# Editing a nanobody against a NifU-domain protein

The target was a NIF system FeS cluster assembly protein from Gammaproteobacteria that contains a NifU N-terminal domain, and the sequence used may represent only one domain of it. The binding site was a largely helical surface, mixing hydrophobic and acidic side chains, with loops and strands alongside. The binder was a 123-residue nanobody. All structures and binding effects described here were computed, not measured.

Target sequence: MKLLKNKQHDLYNTTVMDLFYRSRYCENNNKLKGVSIECKKSDVATGSILKLICKTENNKISSARYQVYGCPYLMASAEWLCETVQGKSASQLKKLKIMDLMKILSIPTERKSIILILEDVVDGIRLQL

Starting nanobody: QVQLQESGGGLVQPGGSLRLSCAASGDVFFILRAGWYRQAPGHQRELVAVKGIVRSGTYTESVKGRFTISRDNARKMVYLQMNSLKPEDTAVYYCNARVIVGSGPRAKIYDYWGQGTQVTVSS

Predicted complex (target, then binder):
């Protein structure tokens, strides 16, 4: 029932949802049946945290959501990852070219550790399929 | 504060085309997901098109092949190209976007709605 309410009621303004990035903000609309698996990884040097939470059905990811703490590039990477892993099997996850994200999101070279965090999270999810 | 502003609506004859624009202003770092919704009088607001980072857009069945959602992340713009318009497409069209606000360590993700732009398809 926790429907997210905007803080504005004007016809011209958008609303700001009071959802923290580490909450279940991005739940997709599918039926959330099936086994829930998750993987959380962090990088102490940057203080970054990424948790991926998936439902599985027929040995594939049926839905995904995330909780993230870190820089805006990590936040965008988490969203990309949730979009990308849906519908994938373990073998398909192993074949993901996560390094391509550097170009897709224009991630600067000094933040390449984001790729390592994503790879670790995907591997953790893949091994639970 | 982030604001979404739609433009490009108007009156058009059946078979015509319109291009809606949605400008995201304010401290927007990245648009993660954008969508167009519409609401006709006496009806509930319905999804028209949505686009994330990875893929081409997803469309409600009645507009497939006629409408195209796109976005320009550098300019923080979202578009809806509407071709072969029908009287049934008459509605107020709303932009919706999930965005990263801020570029520093306090950046956060929020959802926003625009105020709407009227599209009228009339013979």
């Amino acid at each position: 029932m926790k429907l997210l309410k905007n803080k504005q009621h004007d016809l011209y303004n958008t609303t700001v949802m009071d959802l923290f990035y580490r909450s279940r903000y991005c739940e997709n609309n599918n039926k959330l049946k099936g086994v829930s698996i998750e993987c959380k990884k962090s990088d102490v040097a940057t203080g970054s945290i990424l948790k991926l939470i998936c439902k599985t059905e027929n040995n594939k990811i049926s839905s995904a959501r995330y909780q993230v703490y870190g820089c805006p590039y990590l936040m965008a990477s988490a969203e990309w990852l949730c979009e990308t892993v849906q519908g994938k099997s373990a073998s398909q996850l192993k074949k993901l070219k996560i390094m391509d994200l550097m170009k897709i999101l224009s991630i600067p070279t000094e933040r390449k550790s984001i790729i390592l965090i994503l790879e670790d999270v995907v591997d953790g999810i893949r091994l639970q399929l | 504060q982030v604001q979404l502003q739609e433009s490009g609506g108007g009156l058009v004859q059946p078979g015509g085309s319109l291009r809606l624009s949605c400008a995201a202003s304010g401290d927007v770092f990245f648009i993660l997901r954008a969508g167009w919704y519409r609401q006709a009088p006496g009806h509930q607001r319905e999804l028209v098109a949505v686009k994330g980072i990875v893929r081409s857009g997803t469309y409600t069945e009645s507009v497939k092949g006629r409408f195209t959602i796109s976005r320009d992340n550098a300019r923080k713009m979202v578009y809806l190209q509407m071709n072969s318009l029908k009287p049934e497409d008459t509605a107020v069209y709303y932009c919706n976007a999930r965005v990263i606000v801020g570029s520093g360590p306090r950046a956060k993700i929020y959802d926003y709605w625009g105020q709407g732009t009227q599209v009228t398809v009339s013979s």

Residues are numbered sequentially along each chain, without an antibody numbering scheme. At the start, the nanobody's CDR1 loop placed F29, F30 and L32 against target P72, Y73, A76, E79 and L105. In CDR2, I53 and V54 lay against target W80 and hydrogen-bonded through their backbone to target E83. CDR3 covered target M75 and its neighbours.

Every edit was made in the nanobody. Each design was built on, and compared with, the best one so far, called the reference.

## I100M

Should I100M be adopted, the prediction ran, the target would be held far more weakly. In the reference, CDR3 residue I100 packed against target M75 and A76, whereas the methionine design could not be placed on the target with confidence. Methionine is also hydrophobic, but it is longer, unbranched and more flexible, so this patch may have depended on isoleucine's compact shape. I100 stayed.

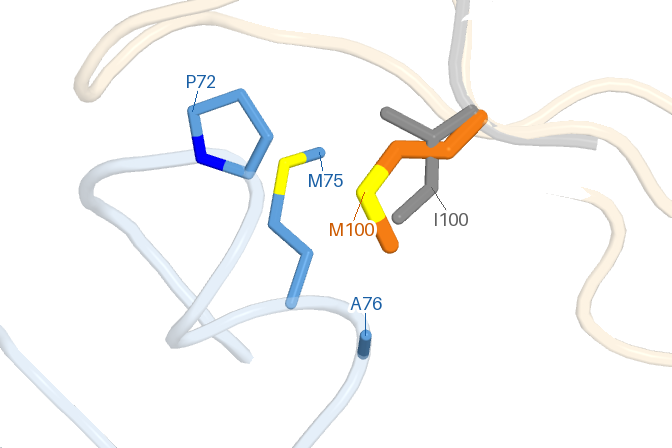
I100M is laid onto the earlier pose beside target P72, M75 and A76, with the old side chain gray, the new one orange and target residues blue. Only one of the repeated predictions is pictured each time, with dashes for its possible hydrogen bonds; the description keeps to bonds found in a majority of the models.

## I109S

It seemed from the model that I109S left affinity for the target higher. The CDR3 isoleucine had rested on target M75, which the small, polar serine only grazed. The nanobody shifted, giving up a salt bridge between its R98 and target E79 but gaining hydrogen bonds from R55 to target E83, from P105 to the backbone of target C71, and from R106 to target Y69. Removing bulk probably let the loops settle more favorably. This design became the reference.

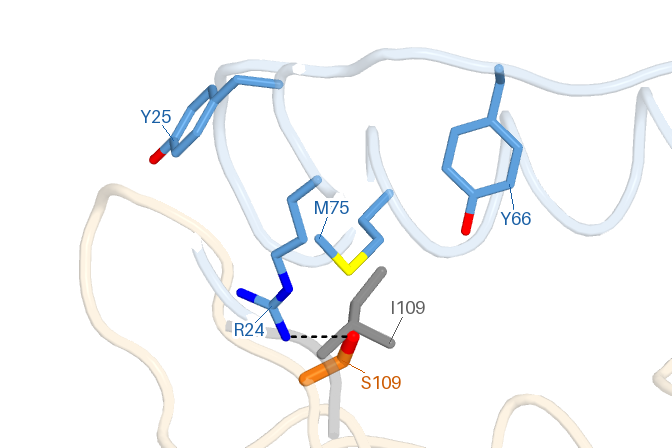
I109S is shown with target R24, Y25, Y66 and M75.

## F30V

For variant F30V, predicted target affinity was far lower than for the reference. The CDR1 phenylalanine had packed against target A76 and L105, and with valine no reliable binding arrangement emerged. A short, branched side chain may have been a poor fit for both the loop and the surface that the ring had covered. The edit was dropped.

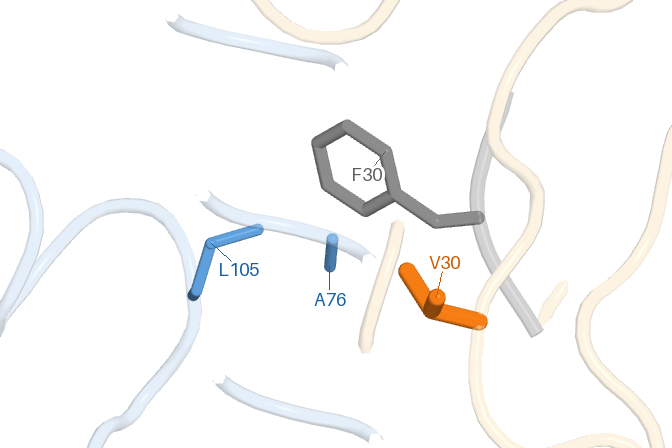
F30V is shown with target A76 and L105.

## T58V + R106P

According to the prediction, the T58V + R106P variant bound the target better than the reference. Position 58, in CDR2, had no lasting target contact as either residue. In CDR3, R106 had hydrogen-bonded to target Y69 and packed against Y69 and G70, while proline kept only the Y69 packing. The pose moved, and the backbone bond from nanobody P105 to target C71 disappeared.

The contacts did not explain the gain. Proline may have stiffened the loop in a useful shape, but neither edit was tested alone, so the credit belonged to the pair. Both were carried forward.

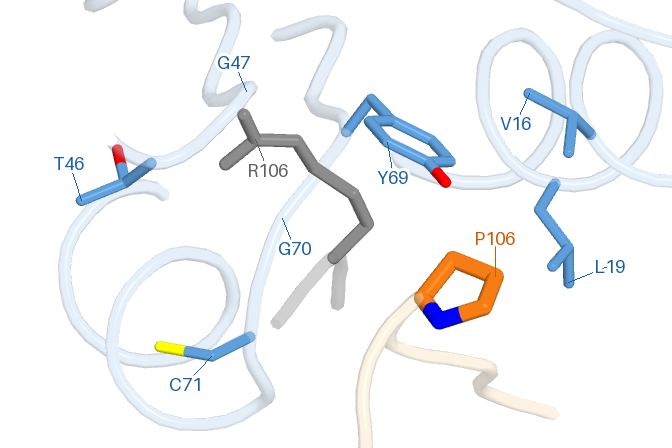
R106P is shown with target residues including T46, G47, Y69, G70 and C71.

## P105Y

With P105Y adopted, the target was expected to be held more tightly. The CDR3 proline had only brushed target G70, C71 and P72. In the adjusted pose, tyrosine packed against target Y69, G70 and C71 and hydrogen-bonded to the backbone of target T46 and G47. Tyrosine combines a broad ring with a polar tip, which plausibly suited these loops, where glycines leave the main chain accessible. This design became the reference.

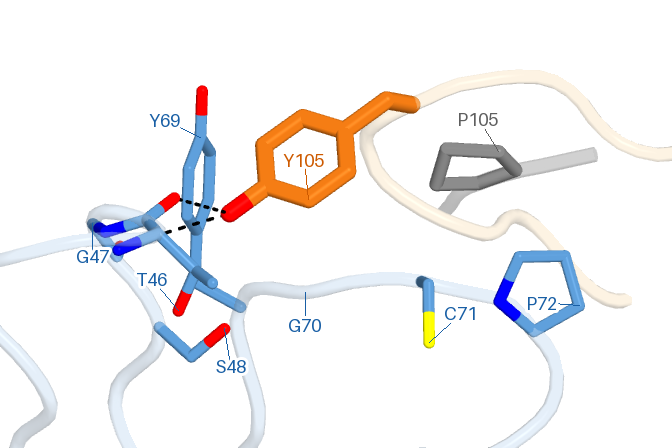
P105Y is shown with target T46, G47, S48, Y69, G70, C71 and P72.

## Y105P + S109I

The modelling suggested that Y105P + S109I left affinity far lower. Both edits restored starting residues in CDR3. Proline touched only target G70, losing the tyrosine's hydrogen bonds and its packing on target Y69 and C71, while isoleucine regained its contact with target M75 in a shifted pose. The loss could not be divided between them, although it agreed with the earlier gains from each opposite edit. The reference stood.

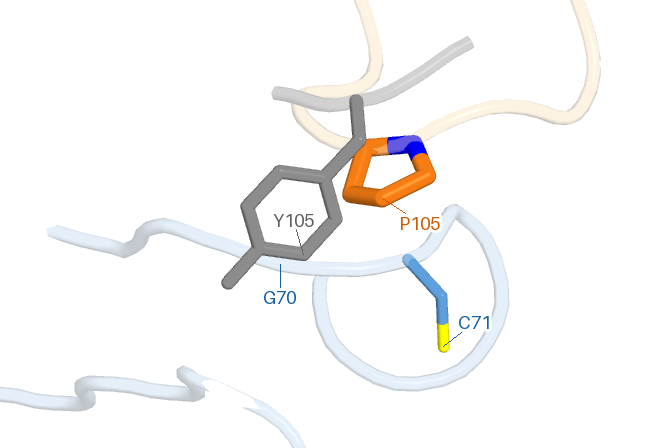
Y105P is shown with target G70 and C71, the old binder laid onto the new pose.

## F30W

Variant F30W had a lower predicted affinity than the reference. Tryptophan still reached target L105 but lacked phenylalanine's contact with target A76. The pose changed, and nanobody Y105 lost its hydrogen bond to target G47. Aromatic character was apparently not sufficient here, perhaps because the larger double ring could not sit against both target residues. F30 was retained.

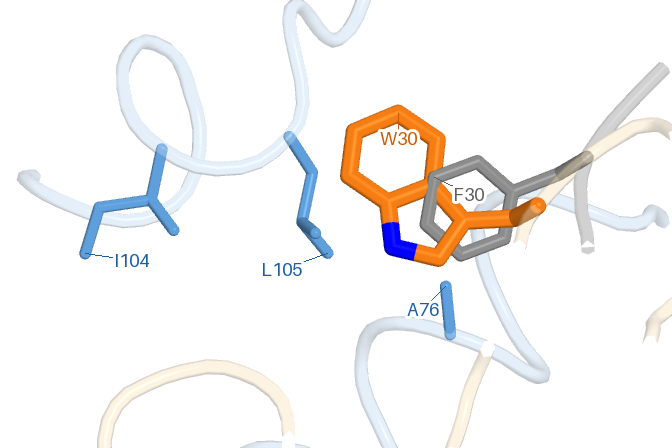
F30W is shown with target A76, I104 and L105.

## L32F + R55S

The L32F + R55S variant was predicted to bind worse than the reference. In CDR1, L32 had packed against target M75, A76 and E79, but phenylalanine touched only E79. In CDR2, serine kept the backbone bond to target E83 and replaced arginine's packing there with another hydrogen bond.

As the nanobody moved, its V54 left target W80 and its Y105 lost the bonds to target T46 and G47. A rigid ring at position 32 may have displaced the loops, though the two edits were not separated. Neither was kept.

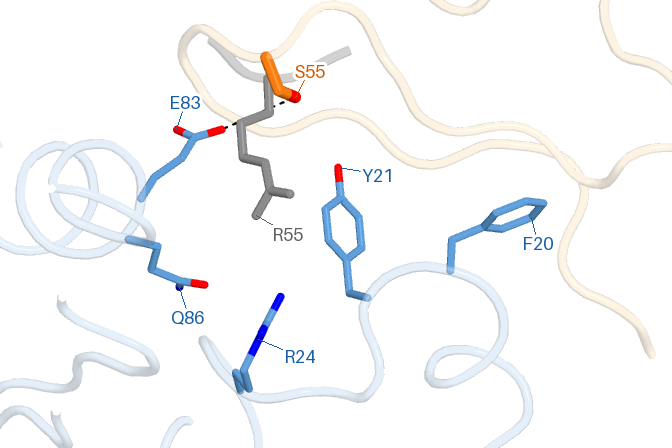
R55S is shown with target F20, Y21, R24, E83 and Q86.

## Y59E

Were Y59E adopted, the target would be held about equally tightly, by the model's estimate. Neither tyrosine nor glutamate at this CDR2 position made a persistent contact with the target. That probably explained why exchanging an aromatic ring for a negative charge mattered so little. The reference was unchanged.

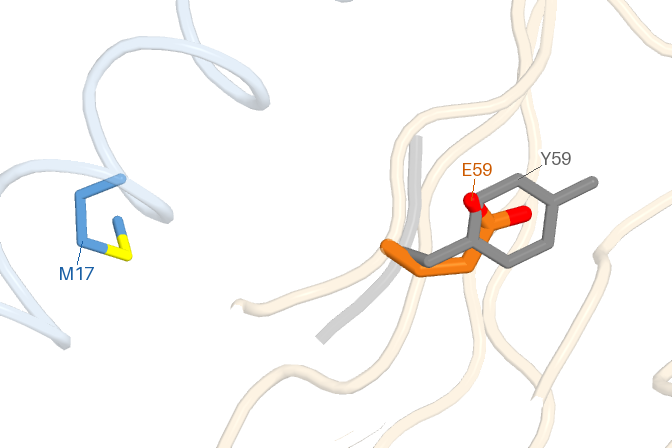
Y59E is shown with target M17.

## R55K

It appeared that R55K left predicted affinity about where it was. Lysine preserved the positive charge and the backbone hydrogen bond to target E83. In a shifted pose, it traded arginine's packing on E83 for a hydrogen bond to target Q86. Arginine, serine and lysine all made the backbone bond, suggesting that this contact depended little on the side chain. R55 stayed.

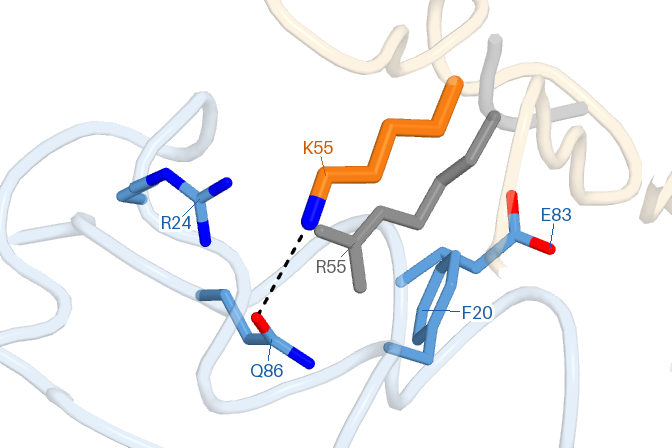
R55K is shown with target F20, R24, E83 and Q86.

## S103T + A107E

For variant S103T + A107E, computed affinity fell far below that of the reference. Both positions lay in CDR3. S103 had made only glancing contact with target P72, whereas A107 had packed against target P72 and M75 and shared a backbone hydrogen bond with target G70. The variant yielded no trustworthy pose. A long, charged glutamate in that close, nonpolar setting was the likelier cause, but a contribution from threonine could not be excluded. Both edits were discarded.

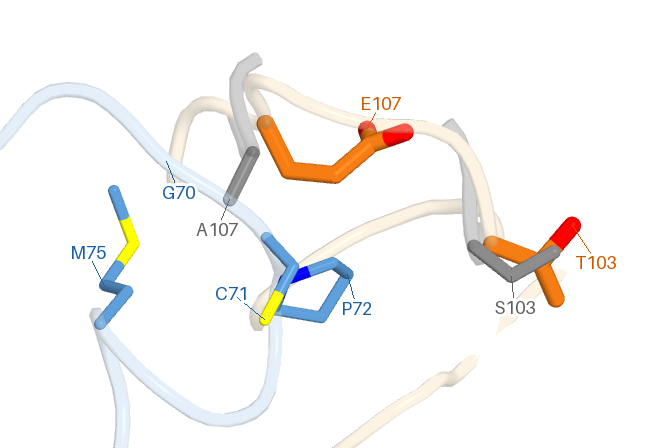
A107E and S103T are laid onto the earlier pose beside target G70, C71, P72 and M75.

## V58L

According to the prediction, the V58L variant bound much as the reference did. Valine had made no regular target contact, and the longer leucine just reached target S23. With a change in pose, nanobody R33 packed on target F20 and R55 hydrogen-bonded to target Q86. These additions brought no clear benefit, showing that extra contacts need not raise predicted affinity. V58 remained.

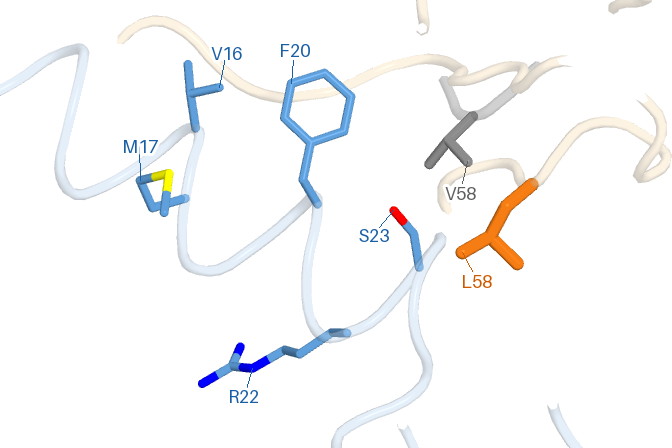
V58L is shown with target V16, M17, F20, R22 and S23.

## V54A

Should V54A be adopted, the model indicated, the target would be held about as tightly as before. Alanine lost the CDR2 valine's packing against target W80 but kept the backbone hydrogen bond to target E83. The pose shifted, and nanobody Y105 lost its bond to target G47. Neither lost contact seemed essential, and position 54 may have contributed mainly through its backbone. The reference was kept.

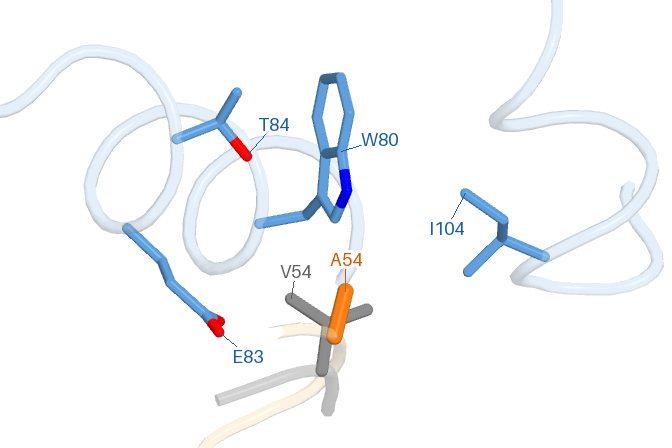
V54A is shown with target W80, E83, T84 and I104.

## F30G

The calculation suggested that F30G left affinity lower. Without a side chain, position 30 lost its packing on target A76 and L105, and the nanobody shifted. Glycine was nevertheless less damaging than valine had been, so lost bulk could not be the whole explanation. Its flexibility may have let CDR1 adapt in a way that valine prevented. F30 again stayed.

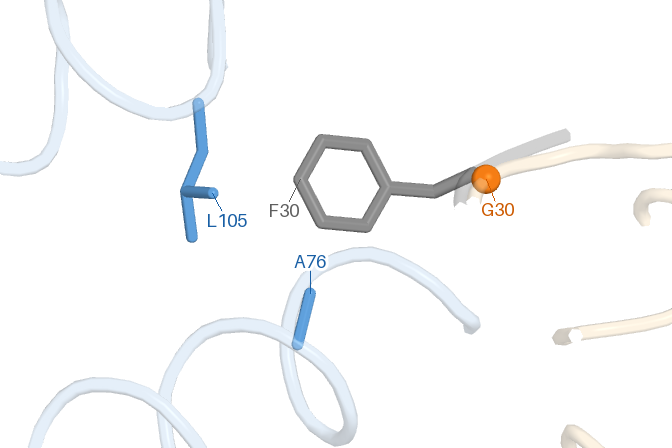
F30G is shown with target A76 and L105.

## F29V

Variant F29V showed far lower predicted affinity than the reference. F29, in CDR1, had packed against both target P72 and Y73, while valine reached only P72. The pose changed and nanobody F30 picked up contacts with both residues, evidently without making up the loss. Aromatic rings pack well against proline and tyrosine, which probably suited phenylalanine to this spot. The edit was not kept.

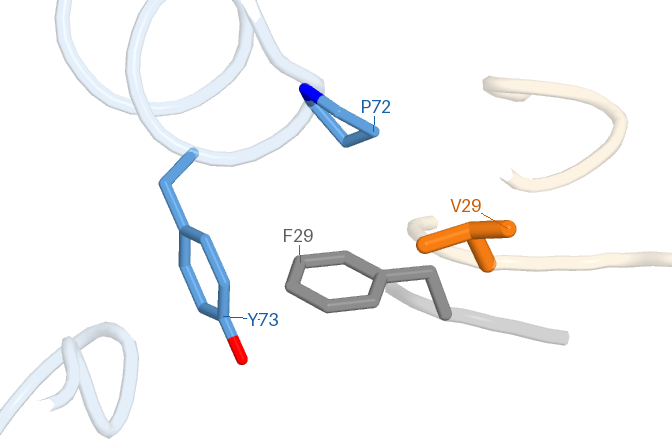
F29V is shown with target P72 and Y73.

## P106L

The P106L variant was predicted to bind far worse than the reference. Leucine kept proline's packing on target Y69 and added target G70, and nanobody R55 gained a hydrogen bond to target Q86. In the new pose, however, the neighbouring Y105 lost its packing on target Y69 and G70 and its bond to G47. Proline's constrained backbone may have been holding that tyrosine in place. P106 was retained.

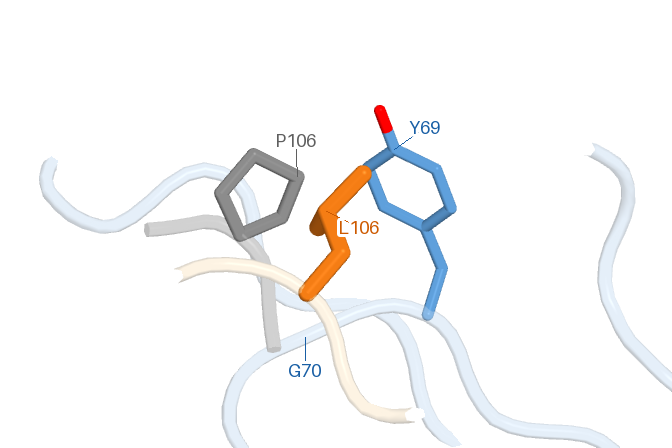
P106L is shown with target Y69 and G70.

## F29L

With F29L, the target was expected to be held far more weakly. Like valine, leucine kept the contact with target P72 and lost Y73, and nanobody F30 again met both residues in a shifted pose. The similar result from two aliphatic side chains strengthened the inference that this position needed a flat ring as well as hydrophobicity. F29 stayed.

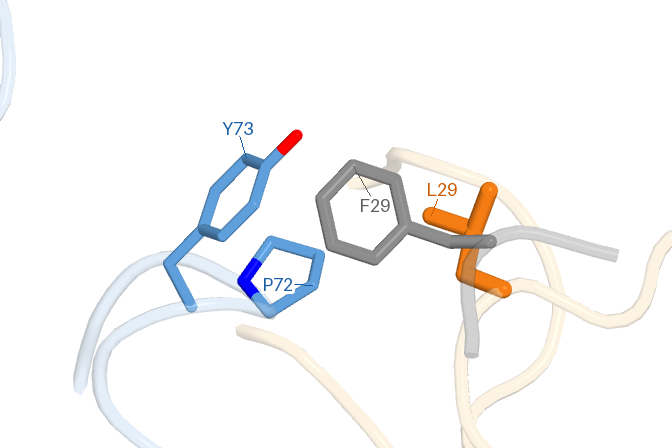
F29L is shown with target P72 and Y73.

## G52R + Y105P

It seemed from the prediction that G52R + Y105P left affinity lower. The CDR2 glycine had scarcely touched target E83, whereas arginine packed against it and formed salt bridges with target E79 and E83. Proline at 105 again contacted only target G70, and the shifted pose took nanobody L32 off target A76. The salt bridges apparently did not outweigh the loss of the tyrosine, although arginine's own effect remained unknown. Neither edit was kept.

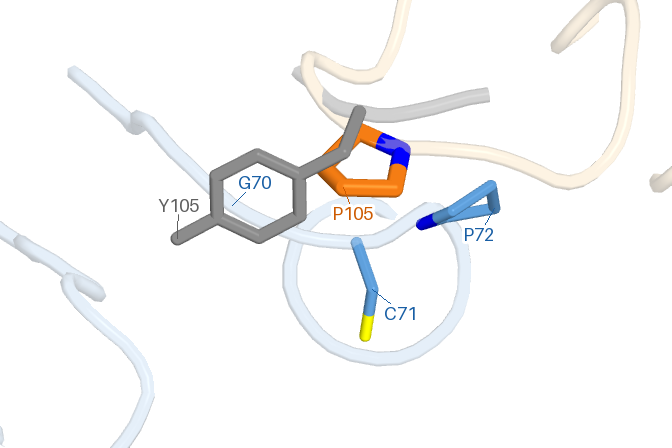
Y105P is shown with target G70, C71 and P72, the old binder laid onto the new pose.

## The resulting design

The best design overall carried T58V + P105Y + R106P + I109S. It was predicted to bind far better than the starting nanobody, and its interface was modelled with confidence.

Final nanobody: QVQLQESGGGLVQPGGSLRLSCAASGDVFFILRAGWYRQAPGHQRELVAVKGIVRSGVYTESVKGRFTISRDNARKMVYLQMNSLKPEDTAVYYCNARVIVGSGYPAKSYDYWGQGTQVTVSS

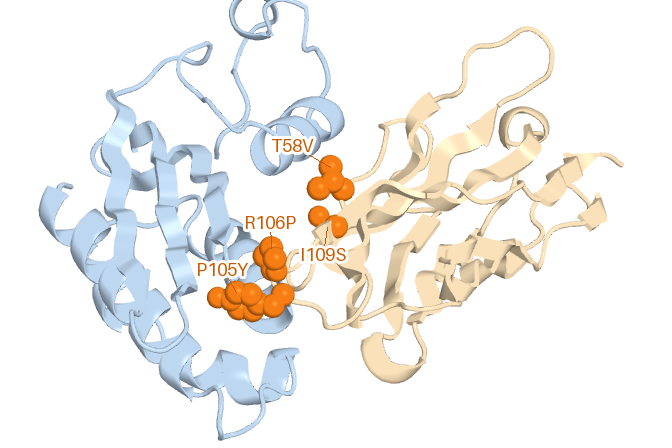
The final complex is shown with the target pale blue, the binder pale orange and the side chains that differ from the start as orange spheres.

## What this target wants from a binder

The predictions favored closely fitted hydrophobic side chains on the helical surface: nanobody F29 against target P72 and Y73, F30 against target A76 and L105, and I100 against target P72, M75 and A76. Every replacement tried at these positions lowered predicted affinity. Leucine at 32 and alanine at 107 also looked worth keeping, though they were changed only in paired edits.

In CDR3, the predictions favored tyrosine at 105, packing on target Y69 to C71 and bonding to the backbone of target T46 and G47. They preferred proline to leucine at 106, and a small serine to isoleucine at 109.

On the acidic side, nanobody residues 53 to 55 bonded to target E83 through their backbone, and R33 formed a salt bridge with target E79. Positions 54, 55, 58 and 59 tolerated the single edits tried. The predictions argued against treating hydrophobic residues as interchangeable, against a large charged residue at 107 as a probable liability, and against any new contact bought by removing or displacing the nanobody's Y105.